User: The target is an ArsC family transcriptional regulator from Opitutaceae: MSLKLYTYAKCSTCRNAAKWLRARGIDFAEYPIRETPPSVAELRQMLAAYGGELRRIFNTSGMDYRAQGLAQKLPAMSEADALALLTQNGNLVRRPFLIGEQSGPSGGPARPVRLIGFKEPEWAAALSA

The starting design is an antibody Fv: VH: EVQLQQSGAELVKPGASVKLSCTASGFTSTIPLLHWVKQRPEKGLEWIGRILRDRGKIKYDPKFQDKATITADTSSNTAYLQLSSLTSEDTAVYYCAGQEEEALGYWGQGTTLTVSS VL: DIQMTQSPASLSASVGETVTITCRASGNIDDDLAWYQQKQGKSPQLLVYNADILADGVPSRFSGSGSGTQYSLKINSLQPEDFGSYYCQHYFIFPRTFGGGTKLEIK

Modelled complex:
Amino acid sequence: MSLKLYTYAKCSTCRNAAKWLRARGIDFAEYPIRETPPSVAELRQMLAAYGGELRRIFNTSGMDYRAQGLAQKLPAMSEADALALLTQNGNLVRRPFLIGEQSGPSGGPARPVRLIGFKEPEWAAALSA
Amino acid sequence: EVQLQQSGAELVKPGASVKLSCTASGFTSTIPLLHWVKQRPEKGLEWIGRILRDRGKIKYDPKFQDKATITADTSSNTAYLQLSSLTSEDTAVYYCAGQEEEALGYWGQGTTLTVSS
Amino acid sequence: DIQMTQSPASLSASVGETVTITCRASGNIDDDLAWYQQKQGKSPQLLVYNADILADGVPSRFSGSGSGTQYSLKINSLQPEDFGSYYCQHYFIFPRTFGGGTKLEIK
């Protein structure tokens, strides 16, 4: 099992997601999102899981997002440039950000996990203990 | 819980090098960021640096970047601190610490290094 | 680099007293501040992170406060086990500098 949870310590939703995972015995490695943002490959995988919509993986409510005018800039920005921004500034990445693979039930093949933002019903449907 | 087990005390001569180790065990999740901290009685705690173990990315305090080399072996869950060109200034207790909530939430027991001429 | 100035360097107090230890950062650290306790002969232990959040298992008589460049650790109703050294550390930018420490001794 190789799940990574990217979080921010000042984000209560991130702390709630981590507690939720632990209560269900789901193993993960916790990464501080500002210091260690997701890689370009991880960001691309998450973007694909959310229909290629860049705003879905950006922290659109954050000060850095608003200060850079990204709501206006993203529609004309290439995917490569947008992902580069996210790797350079983890405050721009929507969190909690859960990515990796989970072993299948009854020892079946590993399956991908691509979850961003903590929504308990969505996470419950996607994850197994 | 994460247990950080550090290598034993070292007595070394000036000019030598030493490699200290820190092995993570416990909890089912790994701690990706390990830090090294130096403590001399008169100087308190000094941050040496940290390593992002699975990617090998390292940050040092500039004061230590010519003295210390931080490495990790992910297959053994072990991080290392190598100290070169040892002097009496390097006599200290060295801690490894695991990052949680961006602070140092888990600490090893410390390794005493004595550099004696 | 951001330097942390911790005061006082030493403090004597009696069991039952309330004490406050302060840290001043040379620049804004945006609440990226931790407090550690170190008892003699032991490893440090995290008490507070994010300036005011208690680590798991830390008694409620400890509290952190502050913002910007000024931060404090308050210990209400001192217990015998609270004596030792206390350190602040910022983690806003690298290097993650510690304060000089405060030795809290029994009076």

How does it sit on the target?

Model: It has no reliable predicted placement, so its contacts cannot be assigned. All structures and binding effects here are computed, not measured. Numbering runs sequentially along each chain, and the parent sequence is always the best design so far.

User: Heavy-chain Asp54 lies in CDR-H2. If the D54V variant were made, would it lose grip on the target?

Model: Yes, its grip is predicted to loosen, so Asp54 stays. Neither version has a dependable pose, which leaves the cost of replacing the acid with a hydrophobic valine unexplained.

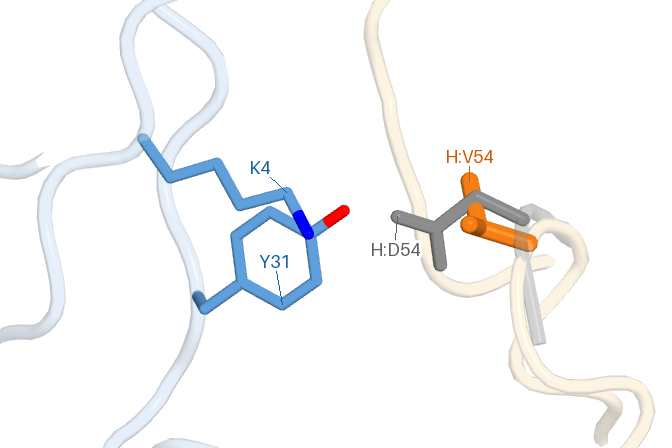
Heavy-chain D54V is shown with target Lys4 and Tyr31, with the old side chain gray, the new one orange and target residues blue. Throughout, dashed lines are the polar contacts of just the one model drawn; some don't hold up in repeat predictions, and the text doesn't count them.

User: Heavy-chain Arg50, also in CDR-H2, has no assignable partner. Is R50M an improvement over the parent sequence?

Model: No, it is a predicted step backward and is dropped. Methionine keeps a long side chain and removes the charge, but the placement is too uncertain to say why that matters.

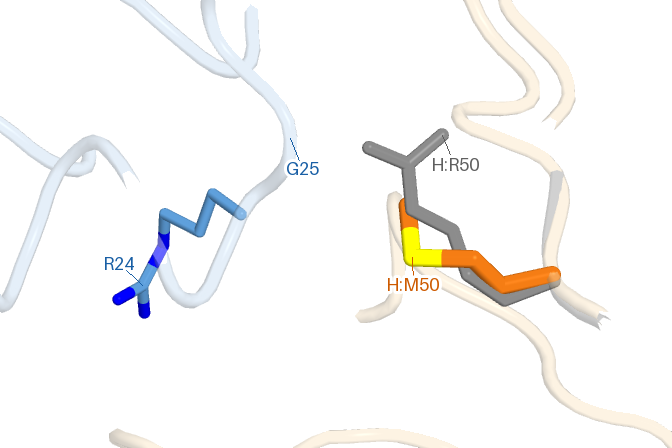
Heavy-chain R50M is shown with target Arg24 and Gly25, with the old binder laid onto the new pose.

User: Heavy-chain Glu101 in CDR-H3 also lacks defined contacts. Can you tell me whether E101A damages the interface?

Model: No, it is expected to benefit binding, and this candidate becomes the parent sequence. The antibody now has a credible pose, with Ala101 just grazing target Ala9, Glu30 and Pro32. Since alanine contributes so little contact, the gain may come from removing a larger, negative side chain near target Glu30.

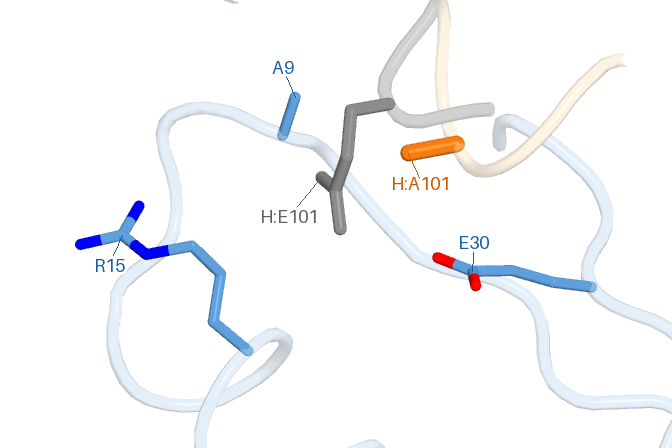
Heavy-chain E101A is shown with target Ala9, Arg15 and Glu30.

User: Light-chain Asp32 in CDR-L1 forms a salt bridge with target Lys10. How does D32N fare against the parent sequence?

Model: It fares about equally in the predictions and is not adopted. Asn32 only brushes that lysine. Light-chain Asn50 shifts from target Lys10 to Ala9, packing there and hydrogen bonding to its backbone, while heavy-chain Pro32 gains contact with target Glu30. These additions may offset the lost bridge.

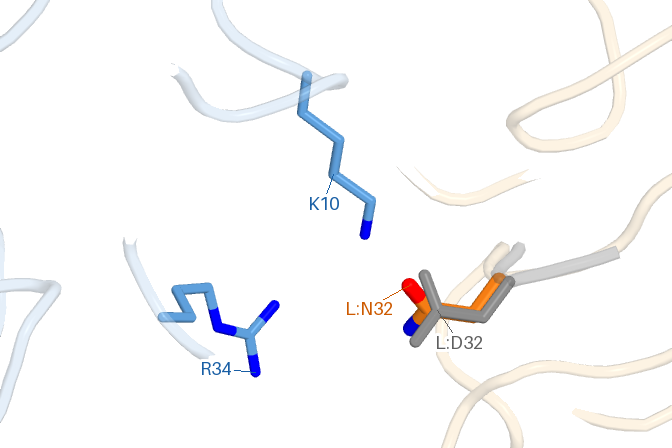
Light-chain D32N is shown with target Lys10 and Arg34.

User: Heavy-chain Leu33 in CDR-H1 rests against target Pro32. Would the L33Y variant lose grip?

Model: Yes, its predicted grip loosens greatly, so leucine stays. The antibody no longer has a reliable placement, perhaps because tyrosine's large ring cannot reproduce leucine's snug, nonpolar fit against the proline.

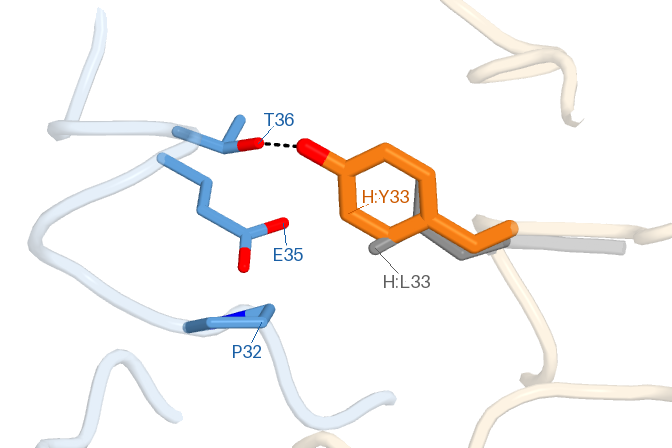
Heavy-chain L33Y is shown with target Pro32, Glu35 and Thr36.

User: Heavy-chain L33N replaces that same leucine beside target Pro32 with asparagine. Is it an improvement?

Model: No, it is a large step backward in predicted binding and is discarded. The pose again becomes uncertain. Asparagine is nearer leucine's size but polar, so the two results suggest that both shape and hydrophobicity matter here.

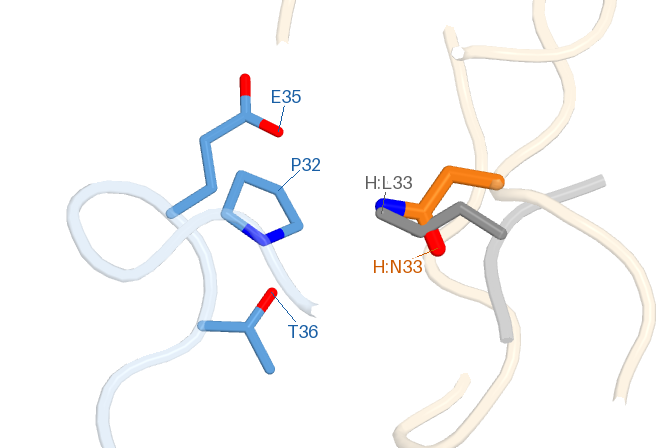
Heavy-chain L33N is shown with target Pro32, Glu35 and Thr36.

User: Heavy-chain Thr30 in CDR-H1 makes only glancing contact with target Ala29. Does T30F damage the interface?

Model: No, modelled binding benefits, and the mutation joins E101A in the parent sequence. Phe30 lies against target Met1 and Asp27. Heavy-chain Pro32 also gains packing against target Glu30, as does light-chain Phe94 against target Glu35. The ring probably covers surface that threonine cannot reach.

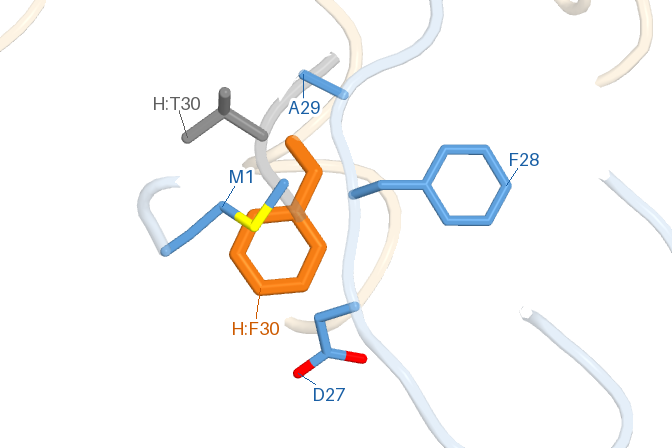
Heavy-chain T30F is shown with target Met1, Asp27, Phe28 and Ala29.

User: Heavy-chain Arg55 in CDR-H2 hydrogen bonds to target Tyr6 but sits near the positive charge of target Lys4. How does R55K fare?

Model: Its predicted binding is about equal, so arginine remains. Lysine makes no lasting contact with the target. Losing the hydrogen bond and escaping the repulsion may roughly cancel.

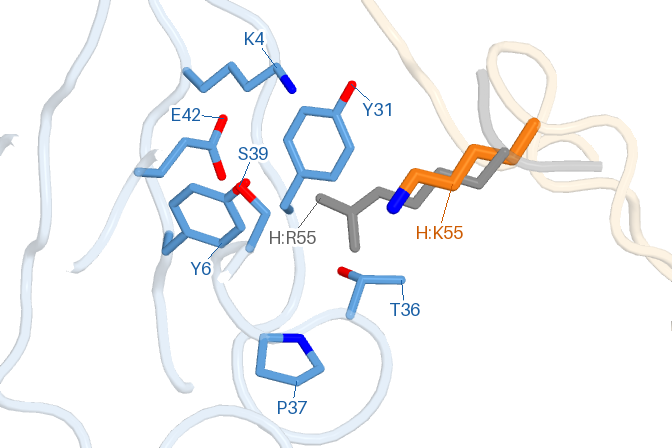
Heavy-chain R55K is shown with target residues including Lys4, Tyr6 and Glu42.

User: Heavy-chain Pro32 in CDR-H1 nestles against target Glu30 and Tyr31. Would P32A loosen the grip?

Model: Yes, the computed grip is far weaker, and proline is kept. Ala32 retains only the Tyr31 contact. Heavy-chain Phe27 now meets target Asp27, and heavy-chain Arg55 forms a salt bridge with target Glu42, but these do not compensate. Proline's compact ring probably both fits the surface and holds the loop in shape.

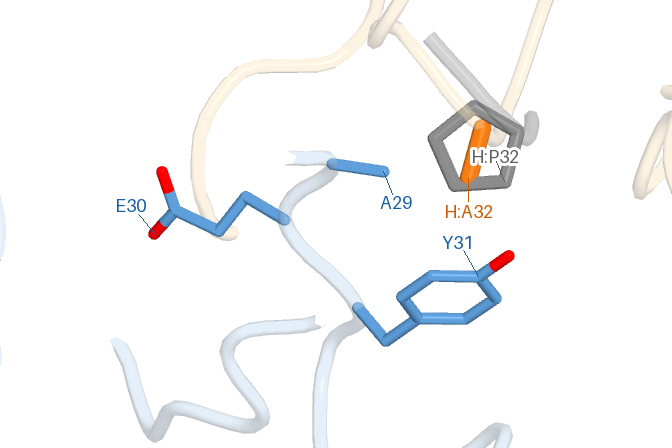
Heavy-chain P32A is shown with target Ala29, Glu30 and Tyr31.

User: In the current parent sequence, heavy-chain Arg50 forms a salt bridge with target Glu35. Is R50L an improvement?

Model: No, it is predicted to be a major step backward and is dropped. Leucine finds no steady partner, and light-chain Phe94 also loses its contact with target Glu35. That acid seems to need a positive partner here, which would fit the earlier methionine result too.

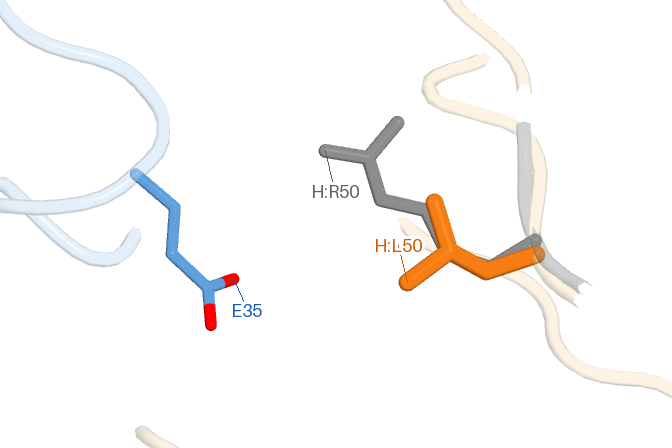
Heavy-chain R50L is shown with target Glu35.

User: Light-chain Asn50 in CDR-L2 lies against target Lys10. Can you tell me whether N50D harms the interface?

Model: Yes, binding is expected to suffer, so the parent sequence stands. Asp50 keeps the packing and adds a hydrogen bond to the lysine's backbone, so the contacts do not explain the loss. Possibly another acid is costly in a region that already holds light-chain Asp30, Asp31 and Asp32.

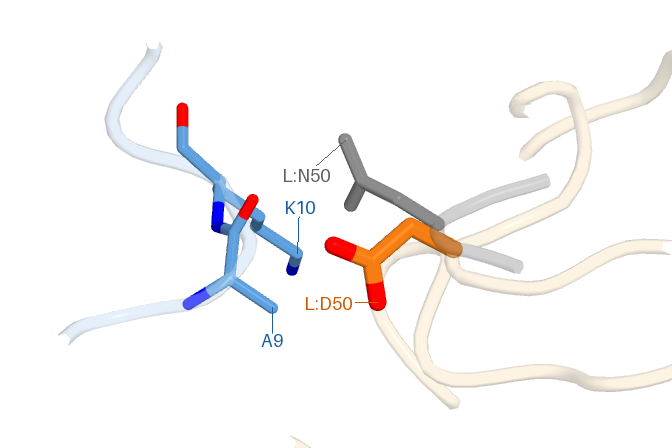
Light-chain N50D is shown with target Ala9 and Lys10.

User: Light-chain Tyr49, a framework residue, leans on target Arg15. How does Y49F compare with the parent sequence?

Model: It fares about equally in the model and is not carried forward. Phenylalanine keeps that contact, suggesting the hydroxyl is dispensable. Elsewhere, light-chain Asp56 gains a salt bridge with target Lys19, while light-chain Phe94 loses its packing against target Glu35.

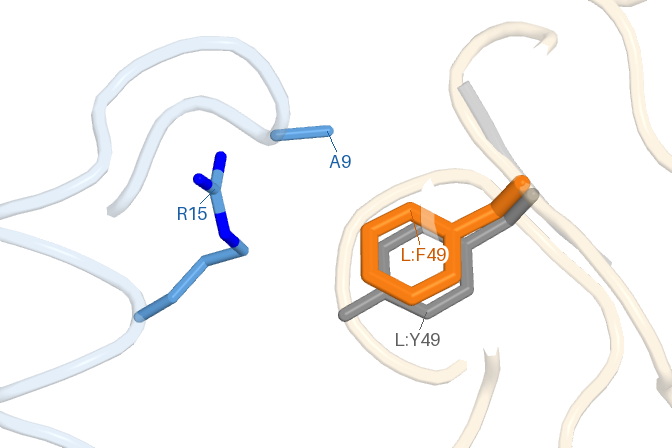
Light-chain Y49F is shown with target Ala9 and Arg15.

User: Heavy-chain P32F puts phenylalanine where proline meets target Glu30 and Tyr31. Would this candidate lose grip?

Model: Yes, its predicted grip weakens sharply, and proline stays. No trustworthy pose remains. With both a smaller and a larger replacement doing badly, proline's particular shape and backbone constraint seem to be what counts.

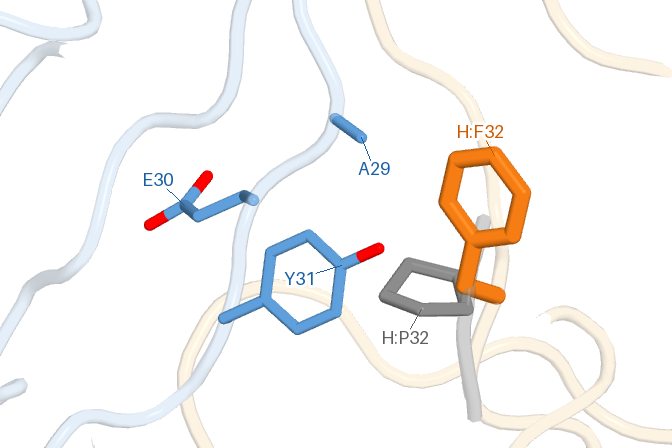
Heavy-chain P32F is shown with target Ala29, Glu30 and Tyr31.

User: Heavy-chain Glu102 in CDR-H3 sits against target Tyr8 and Ala9. Does E102L improve on the parent sequence?

Model: No, computed binding takes a step backward, so glutamate is retained. Leucine keeps only the Ala9 contact. Light-chain Asn50 trades its packing against target Lys10 for a hydrogen bond to the target's Ala9 backbone, and heavy-chain Pro32 loses target Glu30. A purely hydrophobic side chain may be a poor match so near target Arg34.

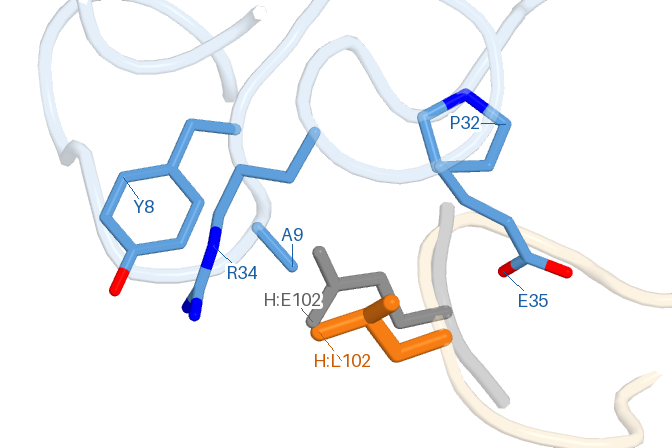
Heavy-chain E102L is shown with target Tyr8, Ala9, Pro32, Arg34 and Glu35.

User: Light-chain N50G removes the asparagine side chain that touches target Lys10. Does that damage the interface?

Model: No, binding is predicted to benefit greatly, and this candidate becomes the parent sequence. Gly50 scarcely meets target Lys10, which gains a salt bridge with light-chain Asp31 while losing its bridge and hydrogen bond with light-chain Asp30. Heavy-chain Ser29 and Glu102 gain hydrogen bonds to the backbones of target Phe28 and Ala9, respectively, though heavy-chain Phe30 loses target Asp27. Glycine's small size or flexibility may let both chains settle in a way that neither asparagine nor aspartate allows.

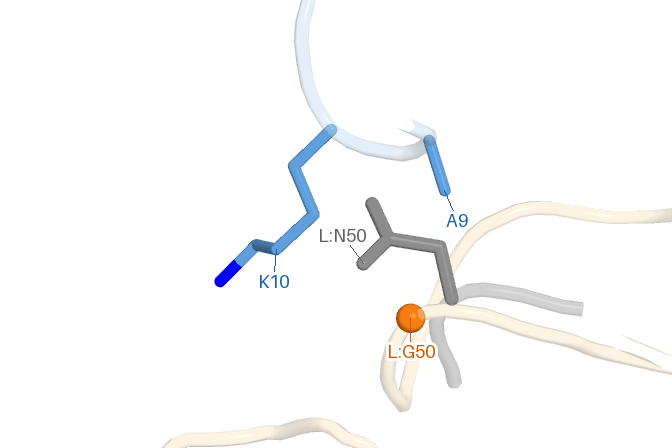
Light-chain N50G is shown with target Ala9 and Lys10.

User: Heavy-chain Arg55 still hydrogen bonds to target Tyr6 near target Lys4. How does R55K fare in this new parent sequence?

Model: It again fares about equally in the predictions and is left out. Lysine has no persistent target contact, and heavy-chain Ser29 loses its bond to the backbone of target Phe28. Relief from repulsion may again balance the losses.

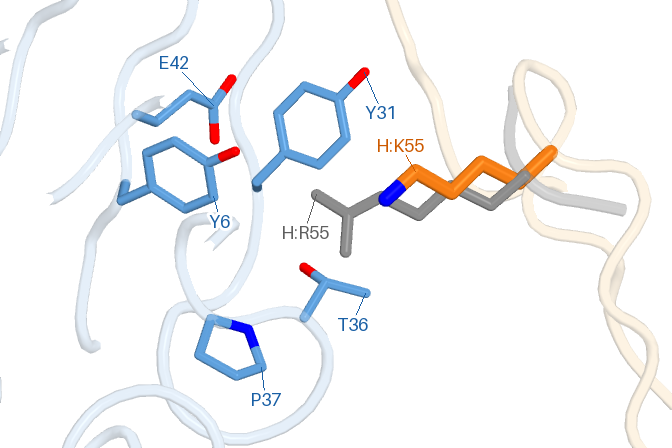
Heavy-chain R55K is shown with target Tyr6, Tyr31, Thr36, Pro37 and Glu42.

User: Heavy-chain R50K replaces the arginine that pairs with target Glu35. Would this variant lose grip?

Model: Yes, its modelled grip loosens, so arginine stays. Lysine preserves the salt bridge, but light-chain Phe92 and Phe94 lose their packing against target Arg34 and Glu35, respectively. Charge alone appears insufficient: arginine's reach and broad, flat tip may position this target loop for the neighboring rings.

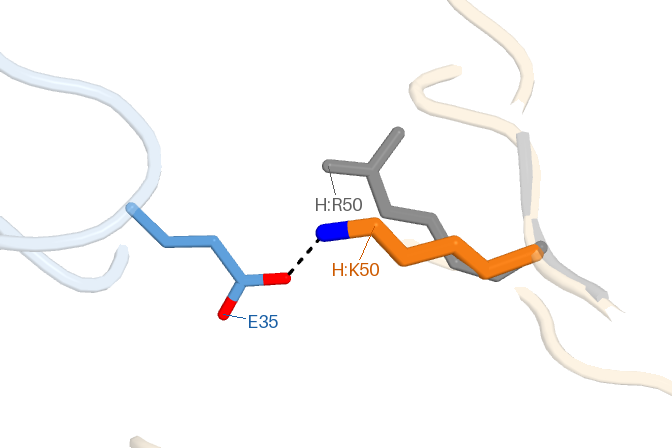
Heavy-chain R50K is shown with target Glu35.

User: Which design is best overall?

Model: It carries heavy-chain T30F+E101A and light-chain N50G. It is predicted to bind far better than the starting design, with a confidently modelled interface.

Its sequence is: VH: EVQLQQSGAELVKPGASVKLSCTASGFTSFIPLLHWVKQRPEKGLEWIGRILRDRGKIKYDPKFQDKATITADTSSNTAYLQLSSLTSEDTAVYYCAGQEAEALGYWGQGTTLTVSS VL: DIQMTQSPASLSASVGETVTITCRASGNIDDDLAWYQQKQGKSPQLLVYGADILADGVPSRFSGSGSGTQYSLKINSLQPEDFGSYYCQHYFIFPRTFGGGTKLEIK

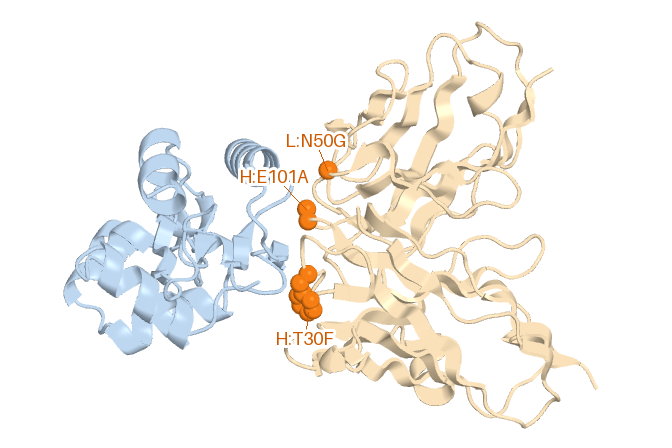
The whole final complex shows the target in pale blue, the binder in pale orange and the side chains that differ from the start as orange spheres.

User: What does this target want from a binder?

Model: The predictions favor close nonpolar packing along the target strand from Ala29 to Pro32, supplied on the heavy chain by aromatic Phe30, rigid Pro32 and aliphatic Leu33.

They also favor complementary charges around the target's loops. Target Glu35 pairs with heavy-chain Arg50 and light-chain Arg96, target Arg34 with heavy-chain Glu102 and light-chain Asp32, and target Lys10 with light-chain Asp31. Light-chain Phe92 and Phe94 add packing. Among these, the mutations support heavy-chain Arg50 and Glu102 most directly. Light-chain Asp32 tolerates asparagine in an earlier parent sequence, and the others are untested.

Small residues are favored at two positions: alanine at heavy-chain 101 and glycine at light-chain 50. Conservative swaps at heavy-chain 55 and light-chain 49 make little predicted difference.

The predictions argue against acids at those two small positions, against replacing heavy-chain Pro32, against an aromatic or polar residue at heavy-chain 33, against leucine at heavy-chain 102, and against giving up heavy-chain Arg50, even for lysine.